# Side-chain replacements in a minibinder against a DUF2526 domain-containing protein

The target, a DUF2526 domain-containing protein, was represented by this sequence: MTHLSDVISRVDAAIAADVITHMNELLIELSDDAELTREDRYAQQQRLRIAIAHKGNHHREETEERREQLTRSGTII

The starting design was a 70-residue minibinder: MSKAEMYRFVEETVERLKLIVSSPEEYEMLDQQLGAAELVIEDDSLSDSQKMSQIMILIRNFLRFKAENQ

The site lay on the target's helices. One stretch contributed Ile20, Thr21, Asn24 and Ile28, while another ran from Arg41 to Arg60 and mixed basic side chains with residues such as Ile52, Ala53, Gly56 and Asn57. The binder faced this surface with its second and third helices and the loop between them. Each design carried one replacement in the binder and was compared with the working design, the best obtained up to that point. All structures and effects on binding reported here were computed, and none was measured experimentally.

## 1. Glutamine 54 to tyrosine

With glutamine 54 changed to tyrosine, the binder was predicted to hold the target more loosely than the starting design did. Gln54, in the third helix, had rested against target Thr21 and hydrogen-bonded to target Asn24. The variant could not be placed reliably, so its contacts were unknown, but a rigid aromatic ring was probably a poor substitute for the slender amide.

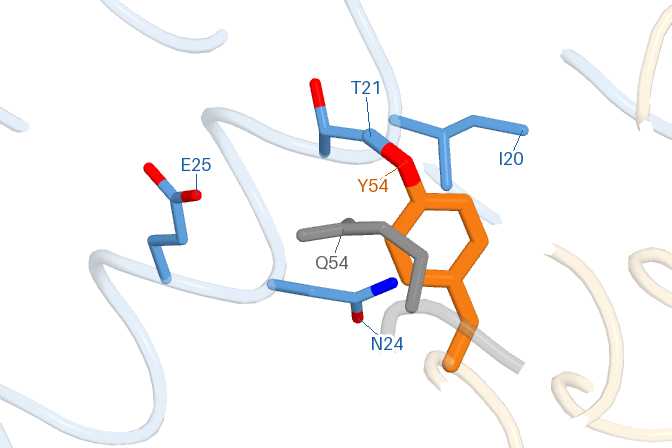
Glutamine 54 to tyrosine, with the old side chain in gray, the new one in orange, and target Ile20, Thr21, Asn24 and Glu25 in blue. Throughout, dashed lines are the polar contacts of just the one model drawn; the discussion ignores those that don't recur across predictions.

## 2. Alanine 36 to phenylalanine

For the alanine 36 to phenylalanine variant, binding was expected to be weaker than that of the working design. Ala36, in the second helix, only grazed target Ile20, Ile52 and Gly56. Such light contact can signal a cavity waiting to be filled, but modelling gave no dependable arrangement with phenylalanine, suggesting that the space was too small for a ring.

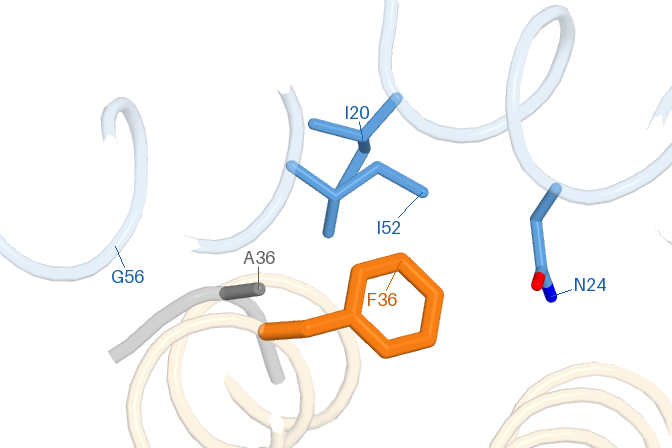
Alanine 36 to phenylalanine, with target Ile20, Asn24, Ile52 and Gly56.

## 3. Leucine 39 to isoleucine

Predicted affinity increased when leucine 39 was changed to isoleucine, and this variant became the working design. Both residues packed from the second helix against target Ile20, Lys55 and His59, so the contacts alone did not explain the gain. Isoleucine branches closer to the backbone and may have fitted the same hydrophobic volume more neatly against these partners.

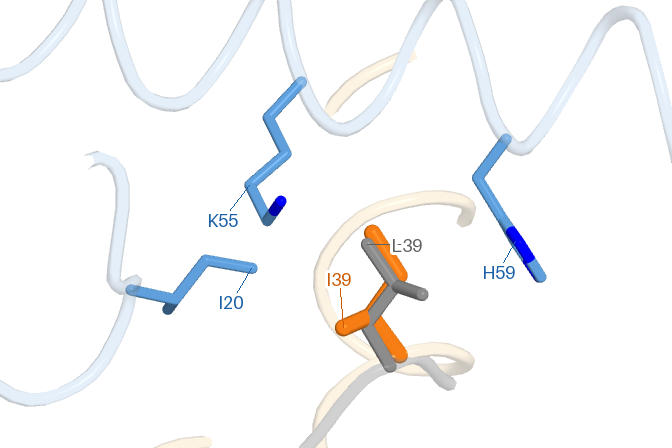
Leucine 39 to isoleucine, with target Ile20, Lys55 and His59.

## 4. Valine 40 to glutamate

Changing valine 40 to glutamate gave a binder modelled as binding far more loosely. Val40, in the second helix, had made a hydrophobic contact with target Ile20. No trustworthy complex emerged for the variant. A likely reason was the cost of stripping water from a carboxylate beside a nonpolar side chain that could not compensate for it.

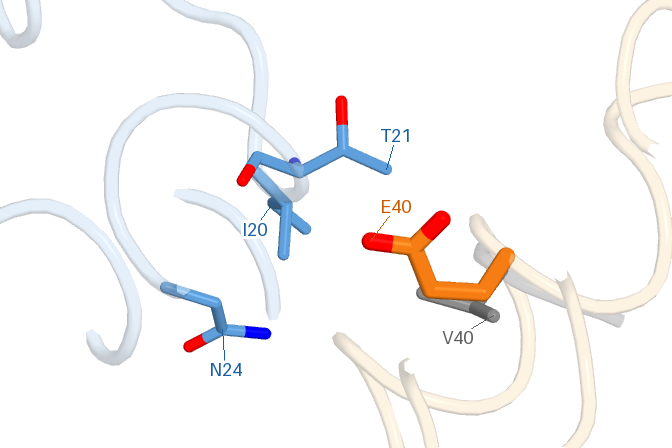
Valine 40 to glutamate, with target Ile20, Thr21 and Asn24.

## 5. Methionine 29 to phenylalanine

The methionine 29 to phenylalanine variant was expected to bind more strongly, and Phe29 joined Ile39 in the working design. Methionine at this second-helix position had lain against target Ala53. Phenylalanine kept that contact and also reached target Arg49. Aromatic rings pack well along arginine side chains, and the broader contact plausibly accounted for the improvement.

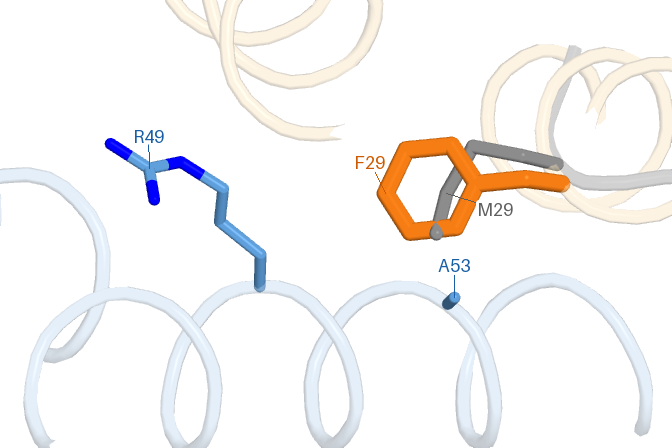
Methionine 29 to phenylalanine, with target Arg49 and Ala53.

## 6. Phenylalanine 29 to valine

Computed affinity fell sharply on changing phenylalanine 29 to valine, so Phe29 was retained. Whereas the ring had spanned target Arg49 and Ala53, valine made no persistent contact with the target. Taken with methionine, this suggested that hydrophobicity was insufficient here unless the side chain was also long enough to cross the gap.

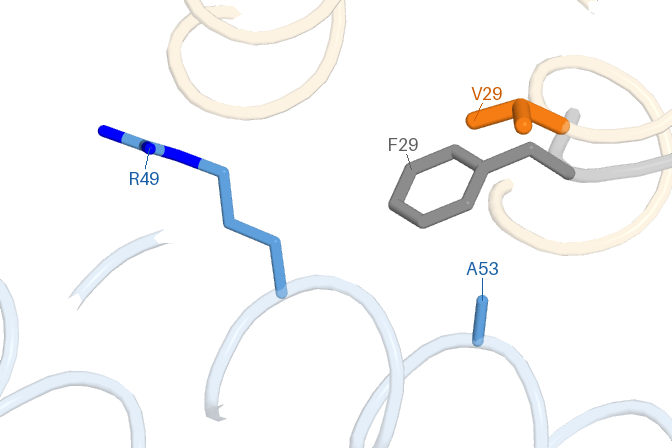
Phenylalanine 29 to valine, with target Arg49 and Ala53.

## 7. Arginine 64 to lysine

With arginine 64 changed to lysine, the binder was predicted to bind about as well as the working design, which kept Arg64. This third-helix arginine packed against target Arg49 while sitting near the positive charges of both that residue and target Arg41. Lysine preserved the packing without the close approach of like charges. It was still positive, however, which may explain why little changed.

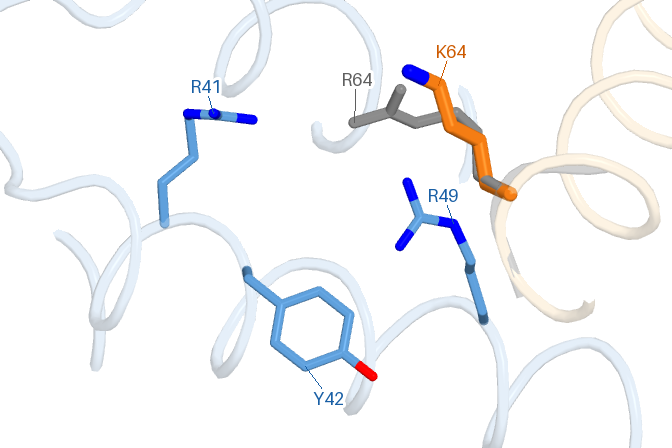
Arginine 64 to lysine, with target Arg41, Tyr42 and Arg49.

## 8. Glutamine 54 to phenylalanine

Much weaker binding was expected for the glutamine 54 to phenylalanine variant, and it was set aside. Its position on the target remained uncertain, but a phenylalanine side chain cannot reproduce the hydrogen bond from Gln54 to target Asn24. Since tyrosine had also fared poorly, the surface around target Thr21 and Asn24 appeared to prefer a flexible amide to aromatic bulk.

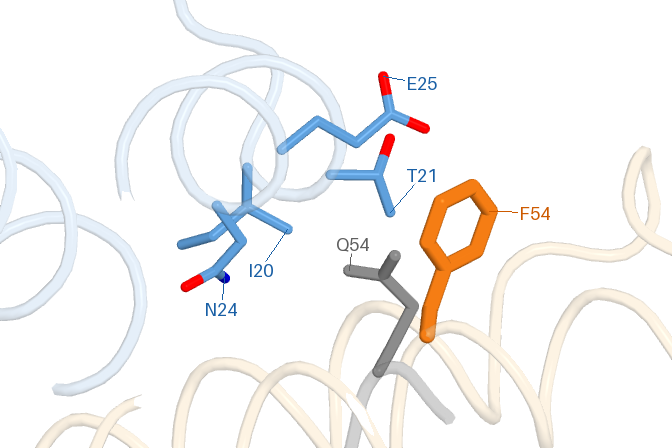
Glutamine 54 to phenylalanine, with target Ile20, Thr21, Asn24 and Glu25.

## 9. Alanine 36 to arginine

Modelled affinity decreased greatly after the change from alanine 36 to arginine, and alanine stayed. The calculation did not settle on a convincing complex. Arginine would have brought both length and charge into the nonpolar space bounded by target Ile20, Ile52 and Gly56, and crowding offered an explanation common to this design and the phenylalanine variant.

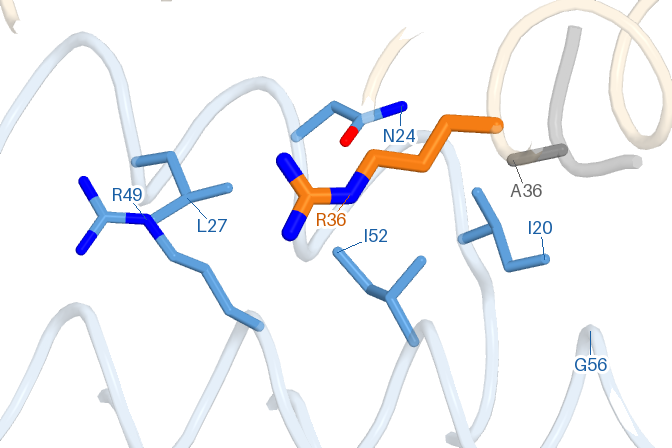
Alanine 36 to arginine, with target Ile20, Asn24, Leu27, Arg49, Ile52 and Gly56.

## 10. Leucine 46 to alanine

Shortening leucine 46 to alanine was predicted to loosen binding, and the replacement was not kept. Leu46 had reached from the binder's loop to target Thr21, whereas alanine had no lasting contact with the target. The packing between binder Val40 and target Ile20 also disappeared, so the leucine may have helped to seat the adjoining helix.

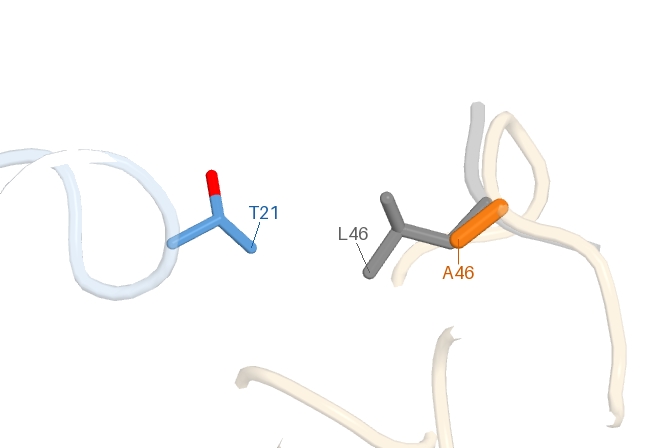
Leucine 46 to alanine, with target Thr21.

## 11. Valine 40 to tyrosine

For valine 40 to tyrosine, the expectation was far weaker binding than that of the working design. Valine's contact with target Ile20 gave way to a complex too uncertain to interpret. Tyrosine and glutamate differ in charge, but both are larger and more polar than valine, so the position seemed to favor a compact hydrophobic residue.

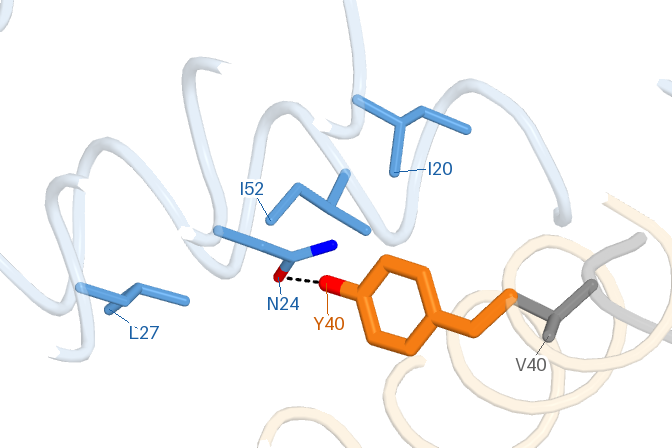
Valine 40 to tyrosine, with target Ile20, Asn24, Leu27 and Ile52.

## 12. Leucine 46 to tyrosine

Predicted affinity declined when leucine 46 was changed to tyrosine, leaving Leu46 in place. Tyrosine maintained the packing against target Thr21 and added a hydrogen bond to it, so the contacts did not account for the loss. A hydrogen bond that merely replaces one to water can be worth little, and leucine may simply have suited the loop better than either a smaller or a larger residue.

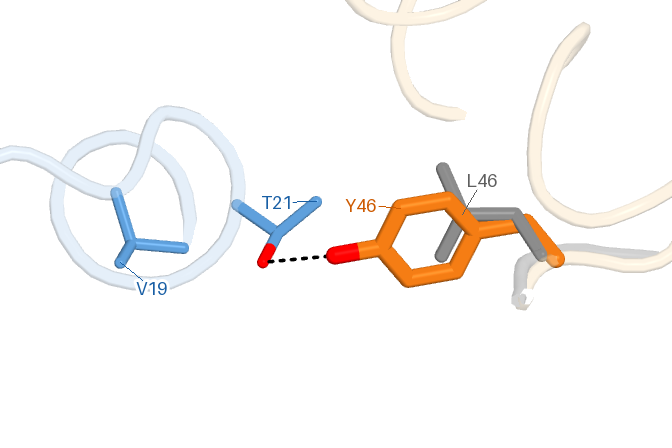
Leucine 46 to tyrosine, with target Val19 and Thr21.

## 13. Leucine 58 to asparagine

The change from leucine 58 to asparagine was computed to make binding looser and was not adopted. Leu58, in the third helix, had lightly brushed target Ile20, Asn24 and Ile52. Asparagine formed a hydrogen bond to Asn24, but binder Glu38 no longer packed against target His59. The new bond apparently failed to repay that loss and the removal of hydrophobic surface near the target's isoleucines.

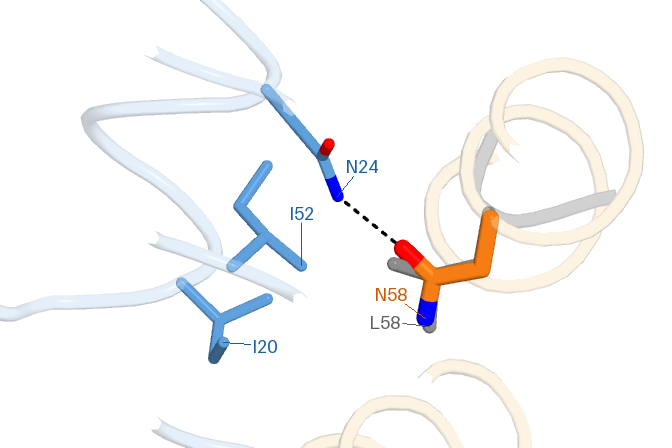
Leucine 58 to asparagine, with target Ile20, Asn24 and Ile52.

## 14. Glutamine 33 to tryptophan

The glutamine 33 to tryptophan variant was expected to bind much more weakly and was discarded. Gln33, in the second helix, lay just within reach of target Arg49, Ile52 and Ala53. Tryptophan found no stable partner, and packing was lost both between binder Val40 and target Ile20 and between binder Arg64 and target Arg49. These scattered losses suggested that the large ring had shifted the binder on the site.

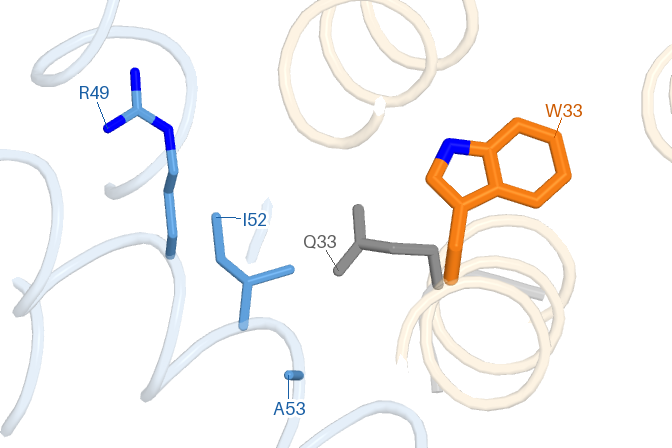
Glutamine 33 to tryptophan, with target Arg49, Ile52 and Ala53.

## 15. Glutamine 32 to glycine

Computed affinity rose greatly on changing glutamine 32 to glycine, and Gly32 entered the working design alongside Phe29 and Ile39. Gln32 had packed from the second helix against target Ala53 and Asn57, while glycine only skimmed these residues and target Ile52 and Gly56. Target Asn57, however, gained a backbone hydrogen bond with binder Glu28 and a hydrogen bond with binder Asp31.

Removing the side chain probably let the helices approach more closely. The benefit evidently outweighed glycine's usual cost in a helix and the losses elsewhere: binder Glu38 gave up its hydrogen bond to target His59, binder Val40 its packing with target Ile20, and binder Glu68 its salt bridge with target Arg49.

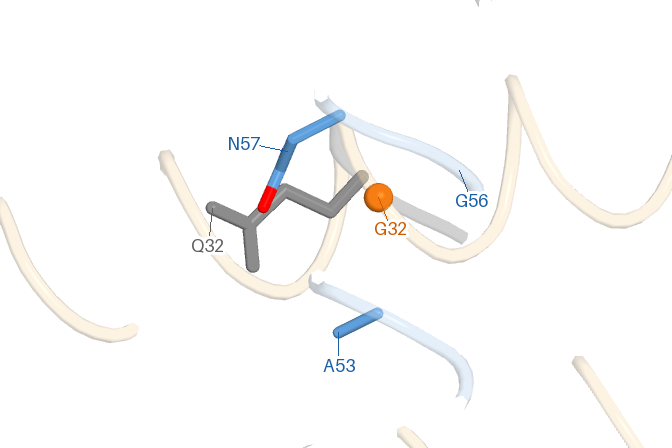
Glutamine 32 to glycine, with target Ala53, Gly56 and Asn57.

## 16. Glycine 32 to tryptophan

With glycine 32 changed to tryptophan, the binder was predicted to bind far more loosely, so glycine remained. Tryptophan lay against target Ala53, His54 and Asn57 and hydrogen-bonded to the last, and binder Glu38 recovered its bond to target His59. Yet binder Glu28 and Asp31 both lost their bonds to target Asn57. As with glutamine, the side chain's own contacts seemed to be worth less than the close approach it prevented.

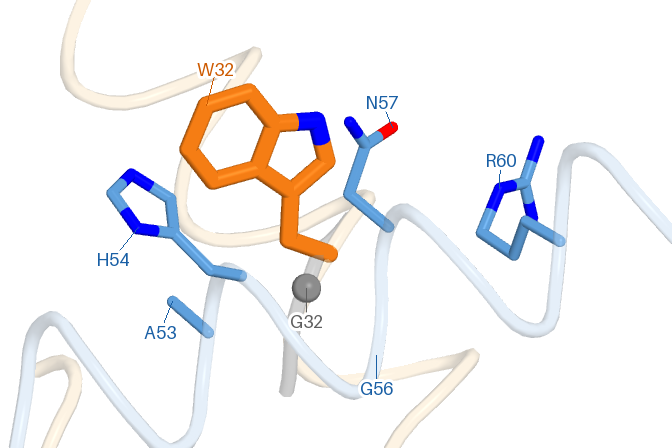
Glycine 32 to tryptophan, with target Ala53, His54, Gly56, Asn57 and Arg60.

## 17. Alanine 36 to glutamate

For alanine 36 to glutamate, binding was expected to be far weaker, and the replacement was rejected. In the working design, Ala36 now rested against target Ile20. Glutamate contacted target Ile20, Ile52, Lys55 and Gly56 and hydrogen-bonded to the Gly56 backbone. Binder Val40 and Leu58 gained packing with target Ile20, and binder Glu68 regained its salt bridge with target Arg49, but binder Ile39 lost its hold on Ile20. Crowding was again a plausible cause, probably compounded by partial burial of a charge.

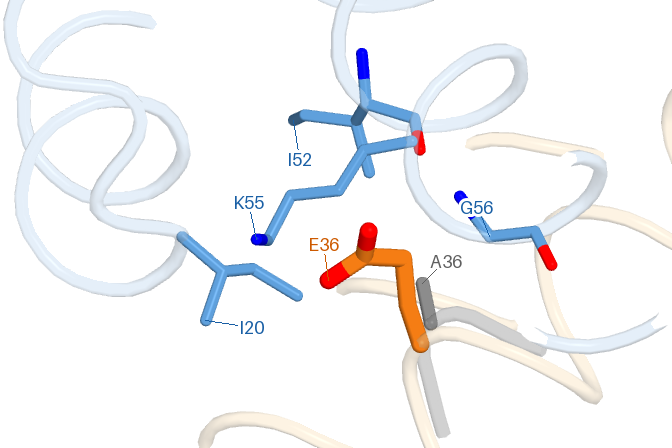
Alanine 36 to glutamate, with target Ile20, Ile52, Lys55 and Gly56.

## The final design and the preferences of the target

The best variant was design 15, which combined leucine 39 to isoleucine, methionine 29 to phenylalanine and glutamine 32 to glycine. It was predicted to bind far better than the starting design, and its interface was modelled with confidence.

Its sequence was: MSKAEMYRFVEETVERLKLIVSSPEEYEFLDGQLGAAEIVIEDDSLSDSQKMSQIMILIRNFLRFKAENQ

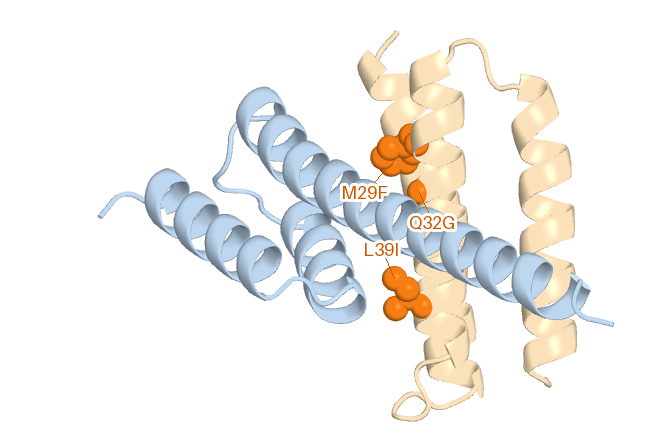
The final complex, with the target in pale blue, the binder in pale orange and the side chains that differ from the start as orange spheres.

Along the binder's second helix, the predictions favored small residues in the middle of the contact face and larger hydrophobic ones on either side. Gly32 and Ala36 occupied the middle, while Phe29 reached target Arg49 and Ala53, and Ile39 met target Ile20, Lys55 and His59. Compact valine was preferred at position 40. Acidic binder residues completed this face, with Glu28 and Asp31 bonding to target Asn57, and Asp31 and Glu38 pairing with target Arg60, although these positions were never varied.

In the loop and third helix, the predictions favored leucine at position 46 against target Thr21, glutamine at 54 for its bond to target Asn24, and hydrophobic leucine at 58. Position 64 accepted arginine or lysine. Binder Ile57, Asn61 and Glu68, also unvaried, extended the interface across target Asn24, Ile28, Tyr42, Gln46 and Arg49.

The computed results argued against bulk at binder positions 32, 33 and 36, charged or large polar residues at 36 and 40, aromatic rings at 46 and 54, and short side chains at 29 and 46. Extra contacts did not reliably improve predicted binding, and the target appeared above all to favor a binder whose second helix could lie close against it.